Biochemist: The target is a DUF3055 domain-containing protein from Halobacillus. Its sequence is MSDIKVIKDQEEKAPTRFINFSTSGRRFEFAFLKADYFKGDTLVIDLLGNHNFLLNHETLHKKGHLEHVFHINEMQADQLRDCLDEFLY

The starting design, an 89-residue minibinder, is GVVIRDGYRINVDVEFNPEENRIDRIVAIGRLGDETITIYAIPRNGEFAIRDIVINLEDEEEESRVVLLILQEIFLKSQELSLLSHVFN

Folding the sequences together gives this model.
Amino acid sequence: MSDIKVIKDQEEKAPTRFINFSTSGRRFEFAFLKADYFKGDTLVIDLLGNHNFLLNHETLHKKGHLEHVFHINEMQADQLRDCLDEFLY
Amino acid sequence: GVVIRDGYRINVDVEFNPEENRIDRIVAIGRLGDETITIYAIPRNGEFAIRDIVINLEDEEEESRVVLLILQEIFLKSQELSLLSHVFN
């Protein structure tokens, strides 16, 4: 008996977008990927910061969230929220 | 290159097309024992075609977490080659 079990073999096309922008004192380069793997969330990859996180419109506006993730103040986070809200699928 | 994330050994290979000066396909494999997750990613303008093959791992939450790690490594490798914005724009 084979010990190998294929659990999943799926293919999808996932919209992607790349955004470069600056706020006061900080440059951001993001890749956005929206795929069924993430069940309504968008994968946001911080290309300069070498990490990733899942976002949706609700969690994007969660108080303190972006400030904590990016170690930025509220003004910078509000600018980032406005930009990300424009580009989330 | 090989990185270790949450015990998984993640290897990312890039198939580059010198005639077209572009990435044709990215193959990333995360391995832990006889468990594997393989992601084939084909970059396109505005889209990213992804095939996700999972062997011997039935824990959906663990799969989702490892998929995020593998996708991050794919995008980081693409950026390391200085081709990411040109391939996806």
């Amino acid at each position: 008996m084979s010990d190998i079990k294929v659990i999943k073999d799926q293919e999808e096309k996932a919209p992607t977008r790349f955004i470069n922008f600056s706020t006061s004192g900080r440059r951001f380069e993001f890749a956005f990927l929206k795929a069924d793997y993430f069940k309504g969330d968008t994968l946001v990859i911080d290309l300069l910061g070498n990490h990733n996180f899942l976002l949706n419109h609700e969690t994007l506006h969660k108080k303190g969230h972006l400030e904590h993730v990016f170690h930025i103040n509220e003004m910078q986070a509000d600018q980032l929220r406005d930009c990300l809200d424009e580009f989330l699928y | 290159g090989v990185v270790i994330r949450d015990g998984y050994r993640i290897n990312v290979d890039v198939e580059f097309n010198p005639e077209e000066n572009r990435i044709d396909r990215i193959v990333a494999i995360g391995r832990l024992g006889d468990e594997t997750i393989t992601i084939y990613a084909i970059p396109r303008n505005g889209e990213f075609a992804i095939r996700d093959i999972v062997i011997n791992l039935e824990d959906e939450e663990e799969e989702s977490r490892v998929v995020l790690l593998i996708l991050q490594e794919i995008f980081l490798k693409s950026q390391e080659l200085s081709l990411l914005s040109h391939v996806f724009n």

Where does it sit?

Structural biologist: Its fifth strand pairs with an exposed target strand, roughly Ile7 to Thr16, while two helices cover a neighboring hydrophobic surface. All structures and outcomes here are computed from models of the complex, not measured. Each round alters the binder's best version so far, the baseline.

Biochemist: What comes of serine in place of Glu47, glutamine in place of Ile53 and phenylalanine in place of Leu57?

Structural biologist: Predicted affinity falls. The original residues only graze the target strand, and the variant cannot be placed reliably, so contacts don't explain the loss.

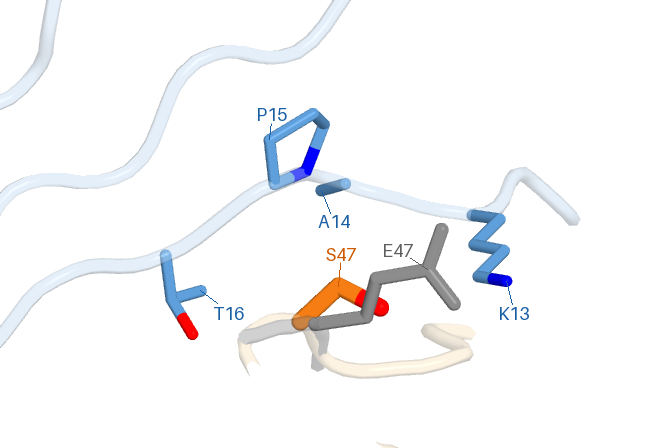
Serine (orange) in place of Glu47 (gray), with target Lys13 to Thr16 (blue). Here and below, any dashes link polar atoms that lie close in one sampled model; the text follows the consensus of the predictions, so the two can differ.

Biochemist: And aspartate in place of Glu47, alone?

Structural biologist: It is disfavored by the calculation. The charge stays and the side chain shortens, but with little original contact and no trustworthy new complex, the cause is unclear.

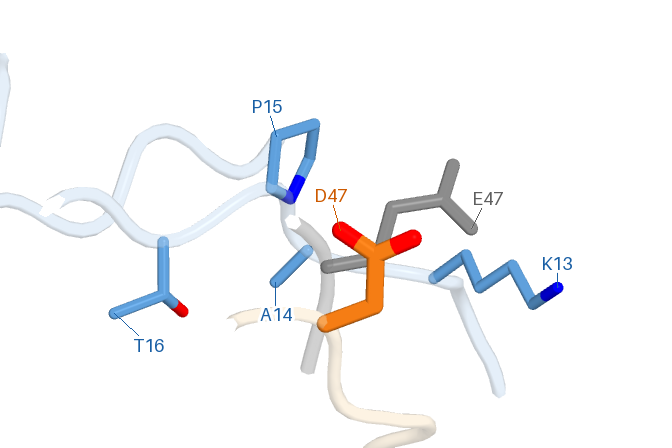
Aspartate in place of Glu47, beside target Lys13 to Thr16.

Biochemist: Asparagine in place of Ile50, with threonine in place of Asn89?

Structural biologist: A predicted loss, with no dependable binding geometry. Ile50 pairs with the backbone of target Glu12 and rests on target Leu33, whereas Asn89 has no steady partner. Losing hydrophobic contact is a plausible cause, though the substitutions aren't separated.

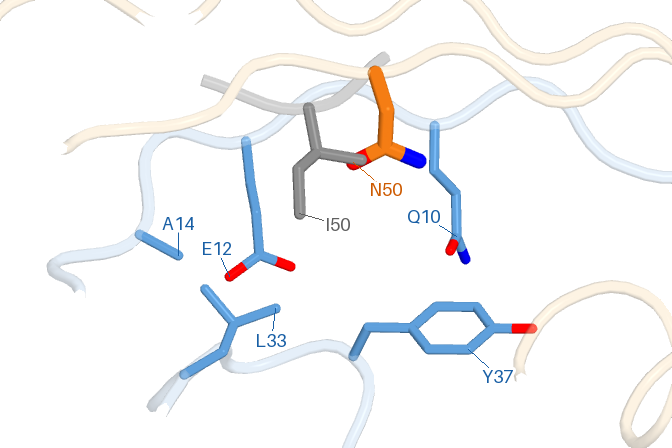
Asparagine in place of Ile50, near target Glu12 and Leu33.

Biochemist: What about tyrosine in place of Phe48?

Structural biologist: Predicted binding is weaker. Phe48 pairs with target Ala14 and lies against target Thr16. Perhaps the added hydroxyl fits poorly, but the variant's placement is too uncertain to tell.

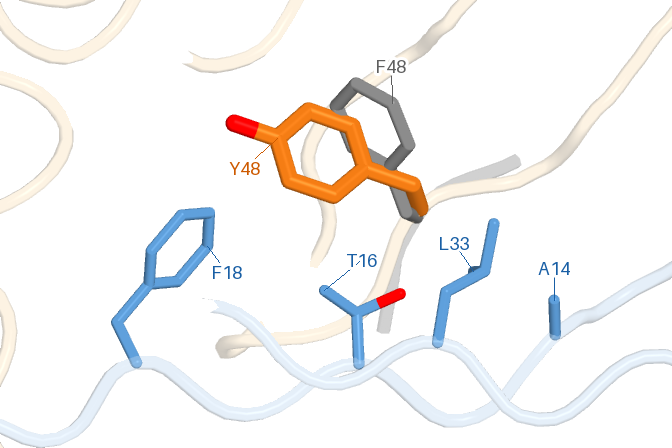
Tyrosine in place of Phe48, near target Ala14, Thr16 and Leu33.

Biochemist: On the first helix, histidine in place of Phe75?

Structural biologist: The calculation disfavors it and finds no convincing complex. Phe75 covers target Phe18, Ala31 and Ile45, a nonpolar patch that probably suits the more polar histidine poorly.

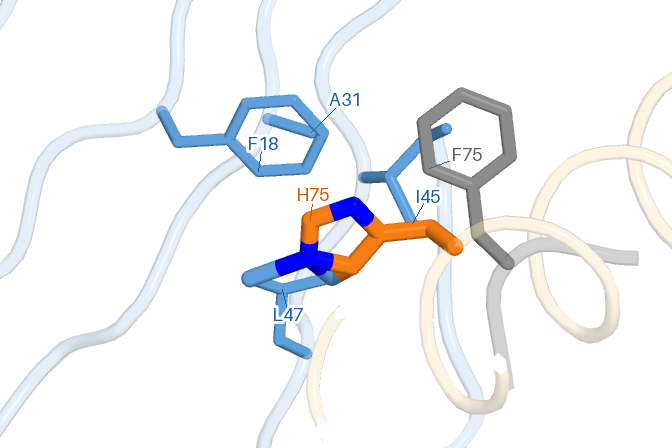
Histidine in place of Phe75, among target Phe18, Ala31 and Ile45.

Biochemist: Isoleucine in place of Asp52, with aspartate in place of Glu63?

Structural biologist: A large predicted gain, and both enter the baseline. Position 52 keeps its backbone bond to target Gln10 but trades a salt bridge with target Lys8 for packing against target Tyr37. Position 63 retains its own bridge to that lysine and adds a hydrogen bond to the tyrosine. Covering the ring with a strand-favoring, hydrophobic residue may help, although neither substitution is isolated.

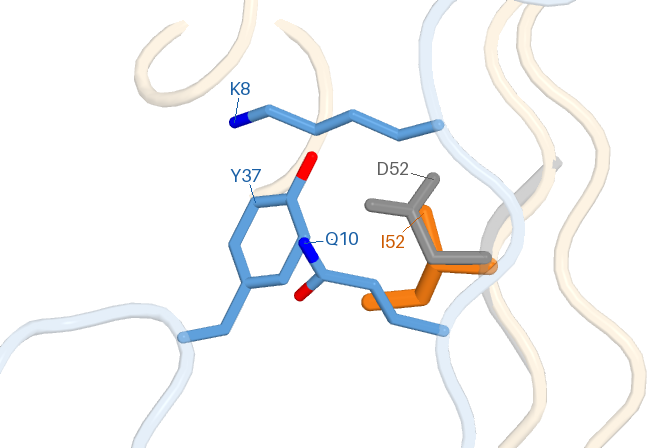
Isoleucine in place of Asp52, with target Lys8, Gln10 and Tyr37.

Biochemist: How about tyrosine in place of Ile50, glutamate in place of Asp63 and lysine in place of Gln79?

Structural biologist: Predicted affinity rises, and all three carry forward. Tyr50 adds a hydrogen bond to target Glu12 and reaches target Ala35. Position 79 exchanges contact with target Leu47 for a salt bridge to target Glu29, while Glu63 keeps aspartate's partners. Either new polar link could contribute.

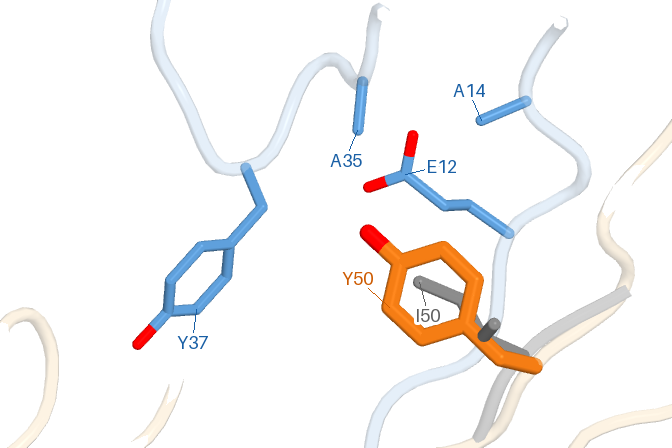
Tyrosine in place of Ile50, near target Glu12 and Ala35.

Biochemist: Isoleucine in place of both Glu47 and Glu63?

Structural biologist: Predicted binding is about the same, so the baseline stays. Position 47 still touches target Lys13. Position 63 loses its bonds to target Lys8 and Tyr37, but binder Glu60 now bridges to the lysine, possibly compensating.

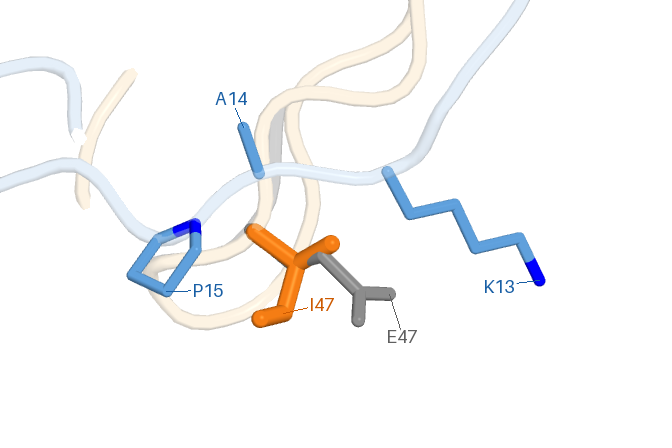
Isoleucine in place of Glu47, beside target Lys13 to Pro15.

Biochemist: Isoleucine in place of Tyr50, glutamate in place of Ile55 and glycine in place of Asn56?

Structural biologist: This round brings a predicted loss. The tyrosine's side-chain bond to target Glu12 disappears, as do the links from Asn56 and Glu58 to target Lys5. Glu55 still touches target Ile4, but flexible glycine may loosen the adjoining loop.

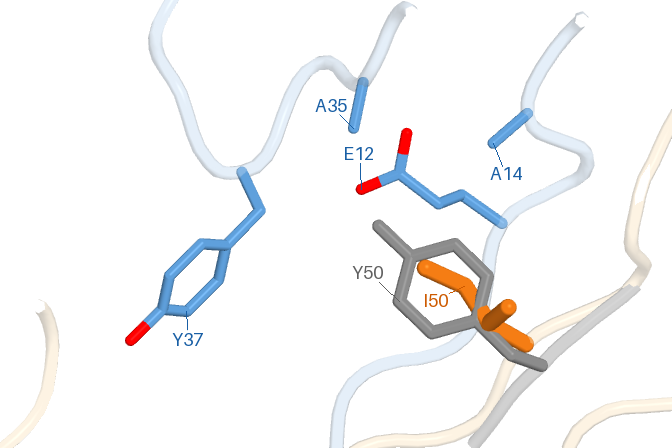
Isoleucine in place of Tyr50, near target Glu12 and Ala35.

Biochemist: Glutamine in place of Val54, with methionine in place of Asn56?

Structural biologist: Predicted affinity falls sharply. Gln54 keeps the backbone pairing but loses valine's packing against target Ile7. Met56 touches that isoleucine instead, without asparagine's hydrogen bonds to target Lys5, and binder Glu58 lets go of both target residues. That end of the strand seems less well anchored.

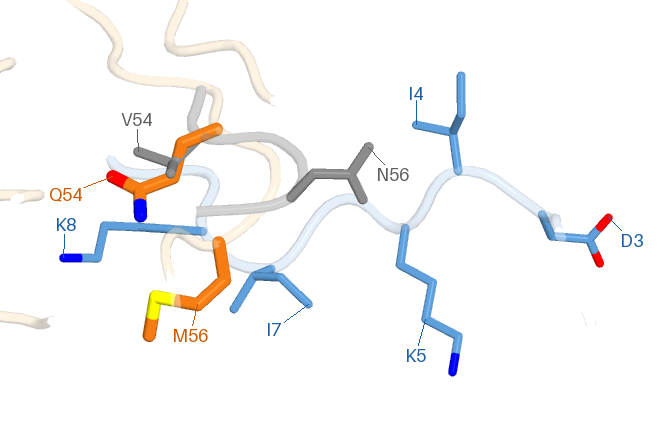
Glutamine in place of Val54 and methionine in place of Asn56, with target Lys5, Ile7 and Lys8.

Biochemist: Tyrosine in place of Arg51, asparagine in place of Ile52 and histidine in place of Lys79?

Structural biologist: They are strongly disfavored by the calculation. The salt bridge to target Asp9 goes, and the one to target Glu29 becomes a hydrogen bond. Position 52 leaves target Gln10 and Tyr37, while Tyr51 pairs with target Glu12, suggesting that the strands slip out of register.

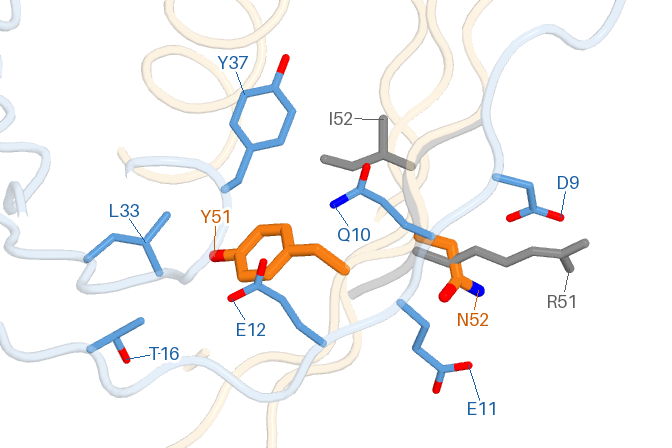
Tyrosine in place of Arg51 and asparagine in place of Ile52, with target Asp9 to Glu12 and Tyr37.

Biochemist: Glutamate in place of Pro18, alanine in place of Val54 and leucine in place of Ser64?

Structural biologist: Predicted affinity holds roughly level, and none is kept. Ala54 gives up packing against target Ile7 and Lys8, while Leu64 gains it against target Tyr37 and Phe38, so the effects may cancel. Binder position 18 makes no lasting contact either way.

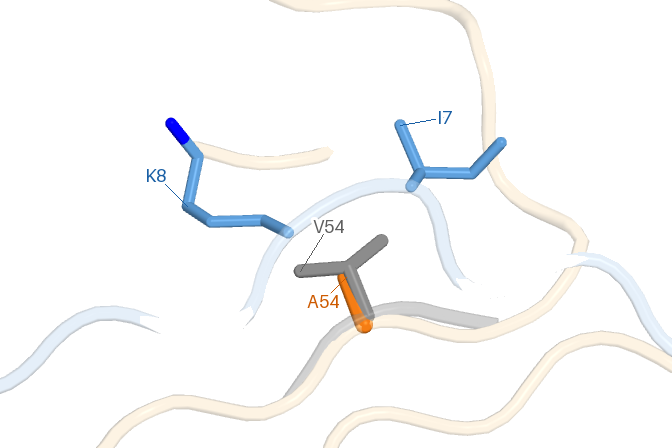
Alanine in place of Val54, beside target Ile7 and Lys8.

Biochemist: Glutamate in place of Ile55, glycine in place of Asn56 and leucine in place of Phe88?

Structural biologist: Predicted binding is far weaker. Position 55 shifts from target Ile4 to Val6, and Gly56 keeps only the backbone pairing with target Lys5. On the second helix, Phe88 spans target Thr16, Arg17 and Phe18, whereas leucine finds no stable contact. The missing ring probably adds to the loss.

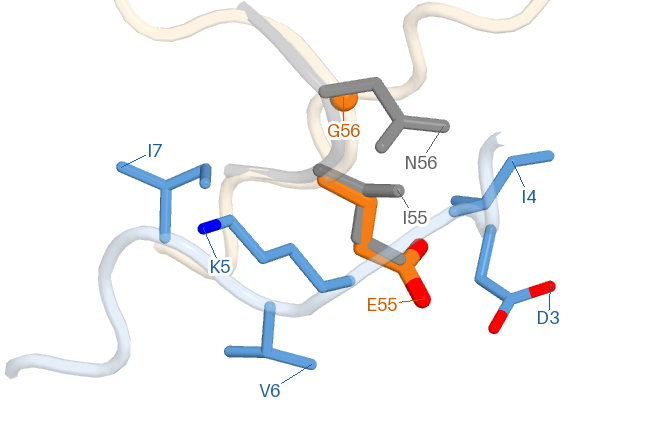
Glycine in place of Asn56 and glutamate in place of Ile55, along target Asp3 to Ile7.

Biochemist: What does arginine in place of Leu68 do?

Structural biologist: It is favored by the calculation and joins the baseline. Both side chains lie against target Phe38, Leu43 and Leu54. Arginine's hydrocarbon stem can presumably stand in for leucine, but no new contact explains the gain.

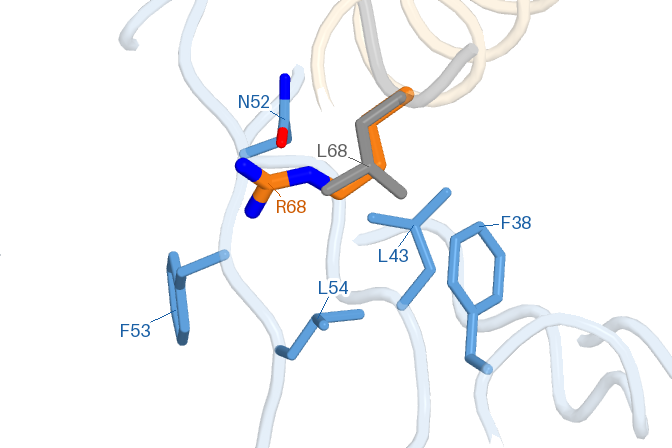
Arginine in place of Leu68, with target Phe38, Leu43 and Leu54.

Biochemist: Alanine in place of Val54, glutamate in place of Ile55 and lysine in place of Leu69?

Structural biologist: Predicted affinity falls. Glu55 still meets target Ile4, and position 69 only brushes target Asn52 either way. Alanine again sheds packing against target Ile7 and Lys8, perhaps mattering here because no Leu64 offsets it.

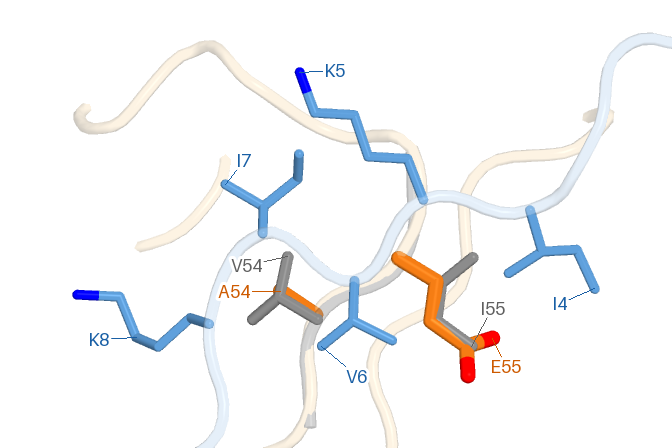
Alanine in place of Val54 and glutamate in place of Ile55, along target Ile4 to Lys8.

Biochemist: Tyrosine in place of Phe88?

Structural biologist: Predicted binding is essentially unchanged, so phenylalanine stays. Tyrosine loses contact with target Ala31 but still covers target Thr16 to Phe18, suggesting that either ring serves.

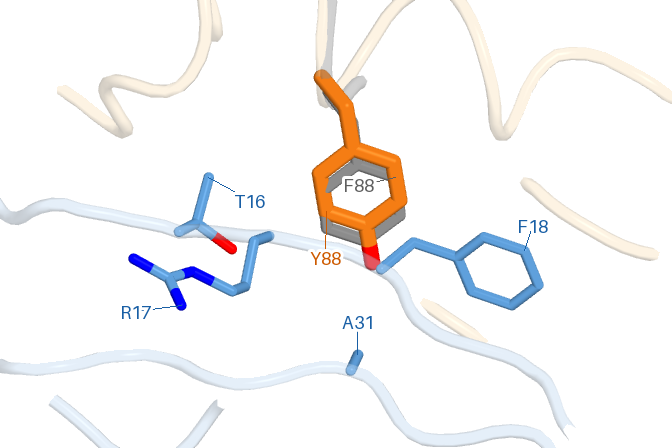
Tyrosine in place of Phe88, with target Thr16 to Phe18 and Ala31.

Biochemist: Aspartate in place of Ile55, with isoleucine in place of Asn56?

Structural biologist: The pair gives a predicted loss. Both now touch target Lys5, but packing against target Ile4 and hydrogen bonds to the backbone of target Asp3 and Lys5 vanish, along with binder Glu58's salt bridge. Isoleucine's side chain cannot form hydrogen bonds, which may unsettle the loop.

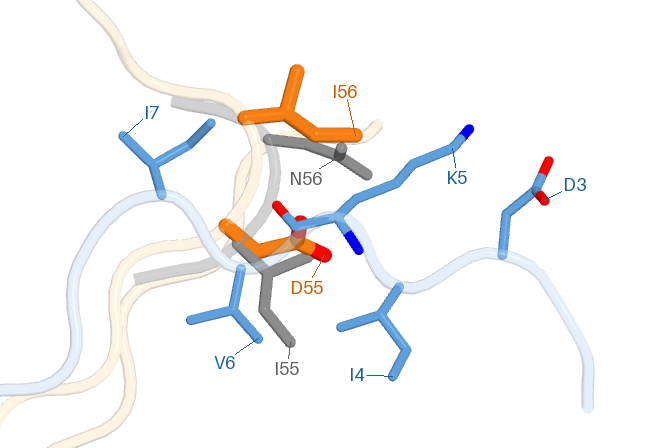
Isoleucine in place of Asn56 and aspartate in place of Ile55, along target Asp3 to Ile7.

Biochemist: Which design ranks best overall?

Structural biologist: The one carrying Tyr50, Ile52, Arg68 and Lys79, with far stronger predicted binding than the start: GVVIRDGYRINVDVEFNPEENRIDRIVAIGRLGDETITIYAIPRNGEFAYRIIVINLEDEEEESRVVRLILQEIFLKSKELSLLSHVFN

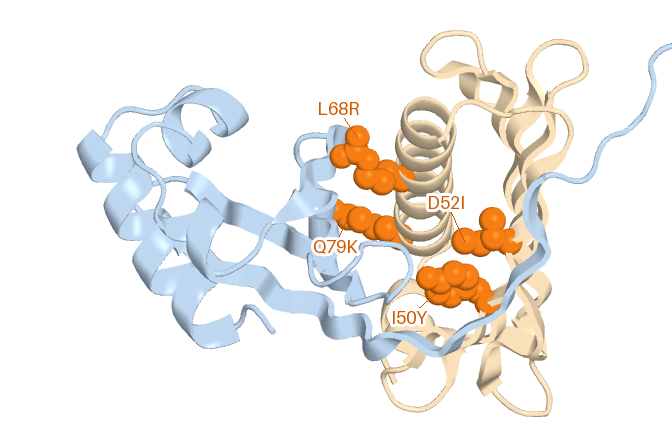
The final complex, with the target pale blue, the binder pale orange and side chains differing from the start as orange spheres.

Biochemist: So what does this target want from a binder?

Structural biologist: The predictions favor a strand paired in register, with Phe48, a hydrogen-bonding aromatic at 50, and branched hydrophobic residues at 52 and 54 facing target Tyr37 and Ile7. Asn56 ties the following loop to the target backbone. Arg51 and Lys79 complement target Asp9 and Glu29, while Glu58 meets target Lys5. On the helices, they favor arginine over leucine at 68, nonpolar packing from Leu71 and Phe75, and an aromatic ring at 88.

They argue against aspartate at 47, tyrosine at 48 and histidine at 75. Asparagine at 50 or 52, glutamine at 54, acidic residues at 55 and replacements for Asn56 also look best avoided, though that evidence comes only from combined substitutions.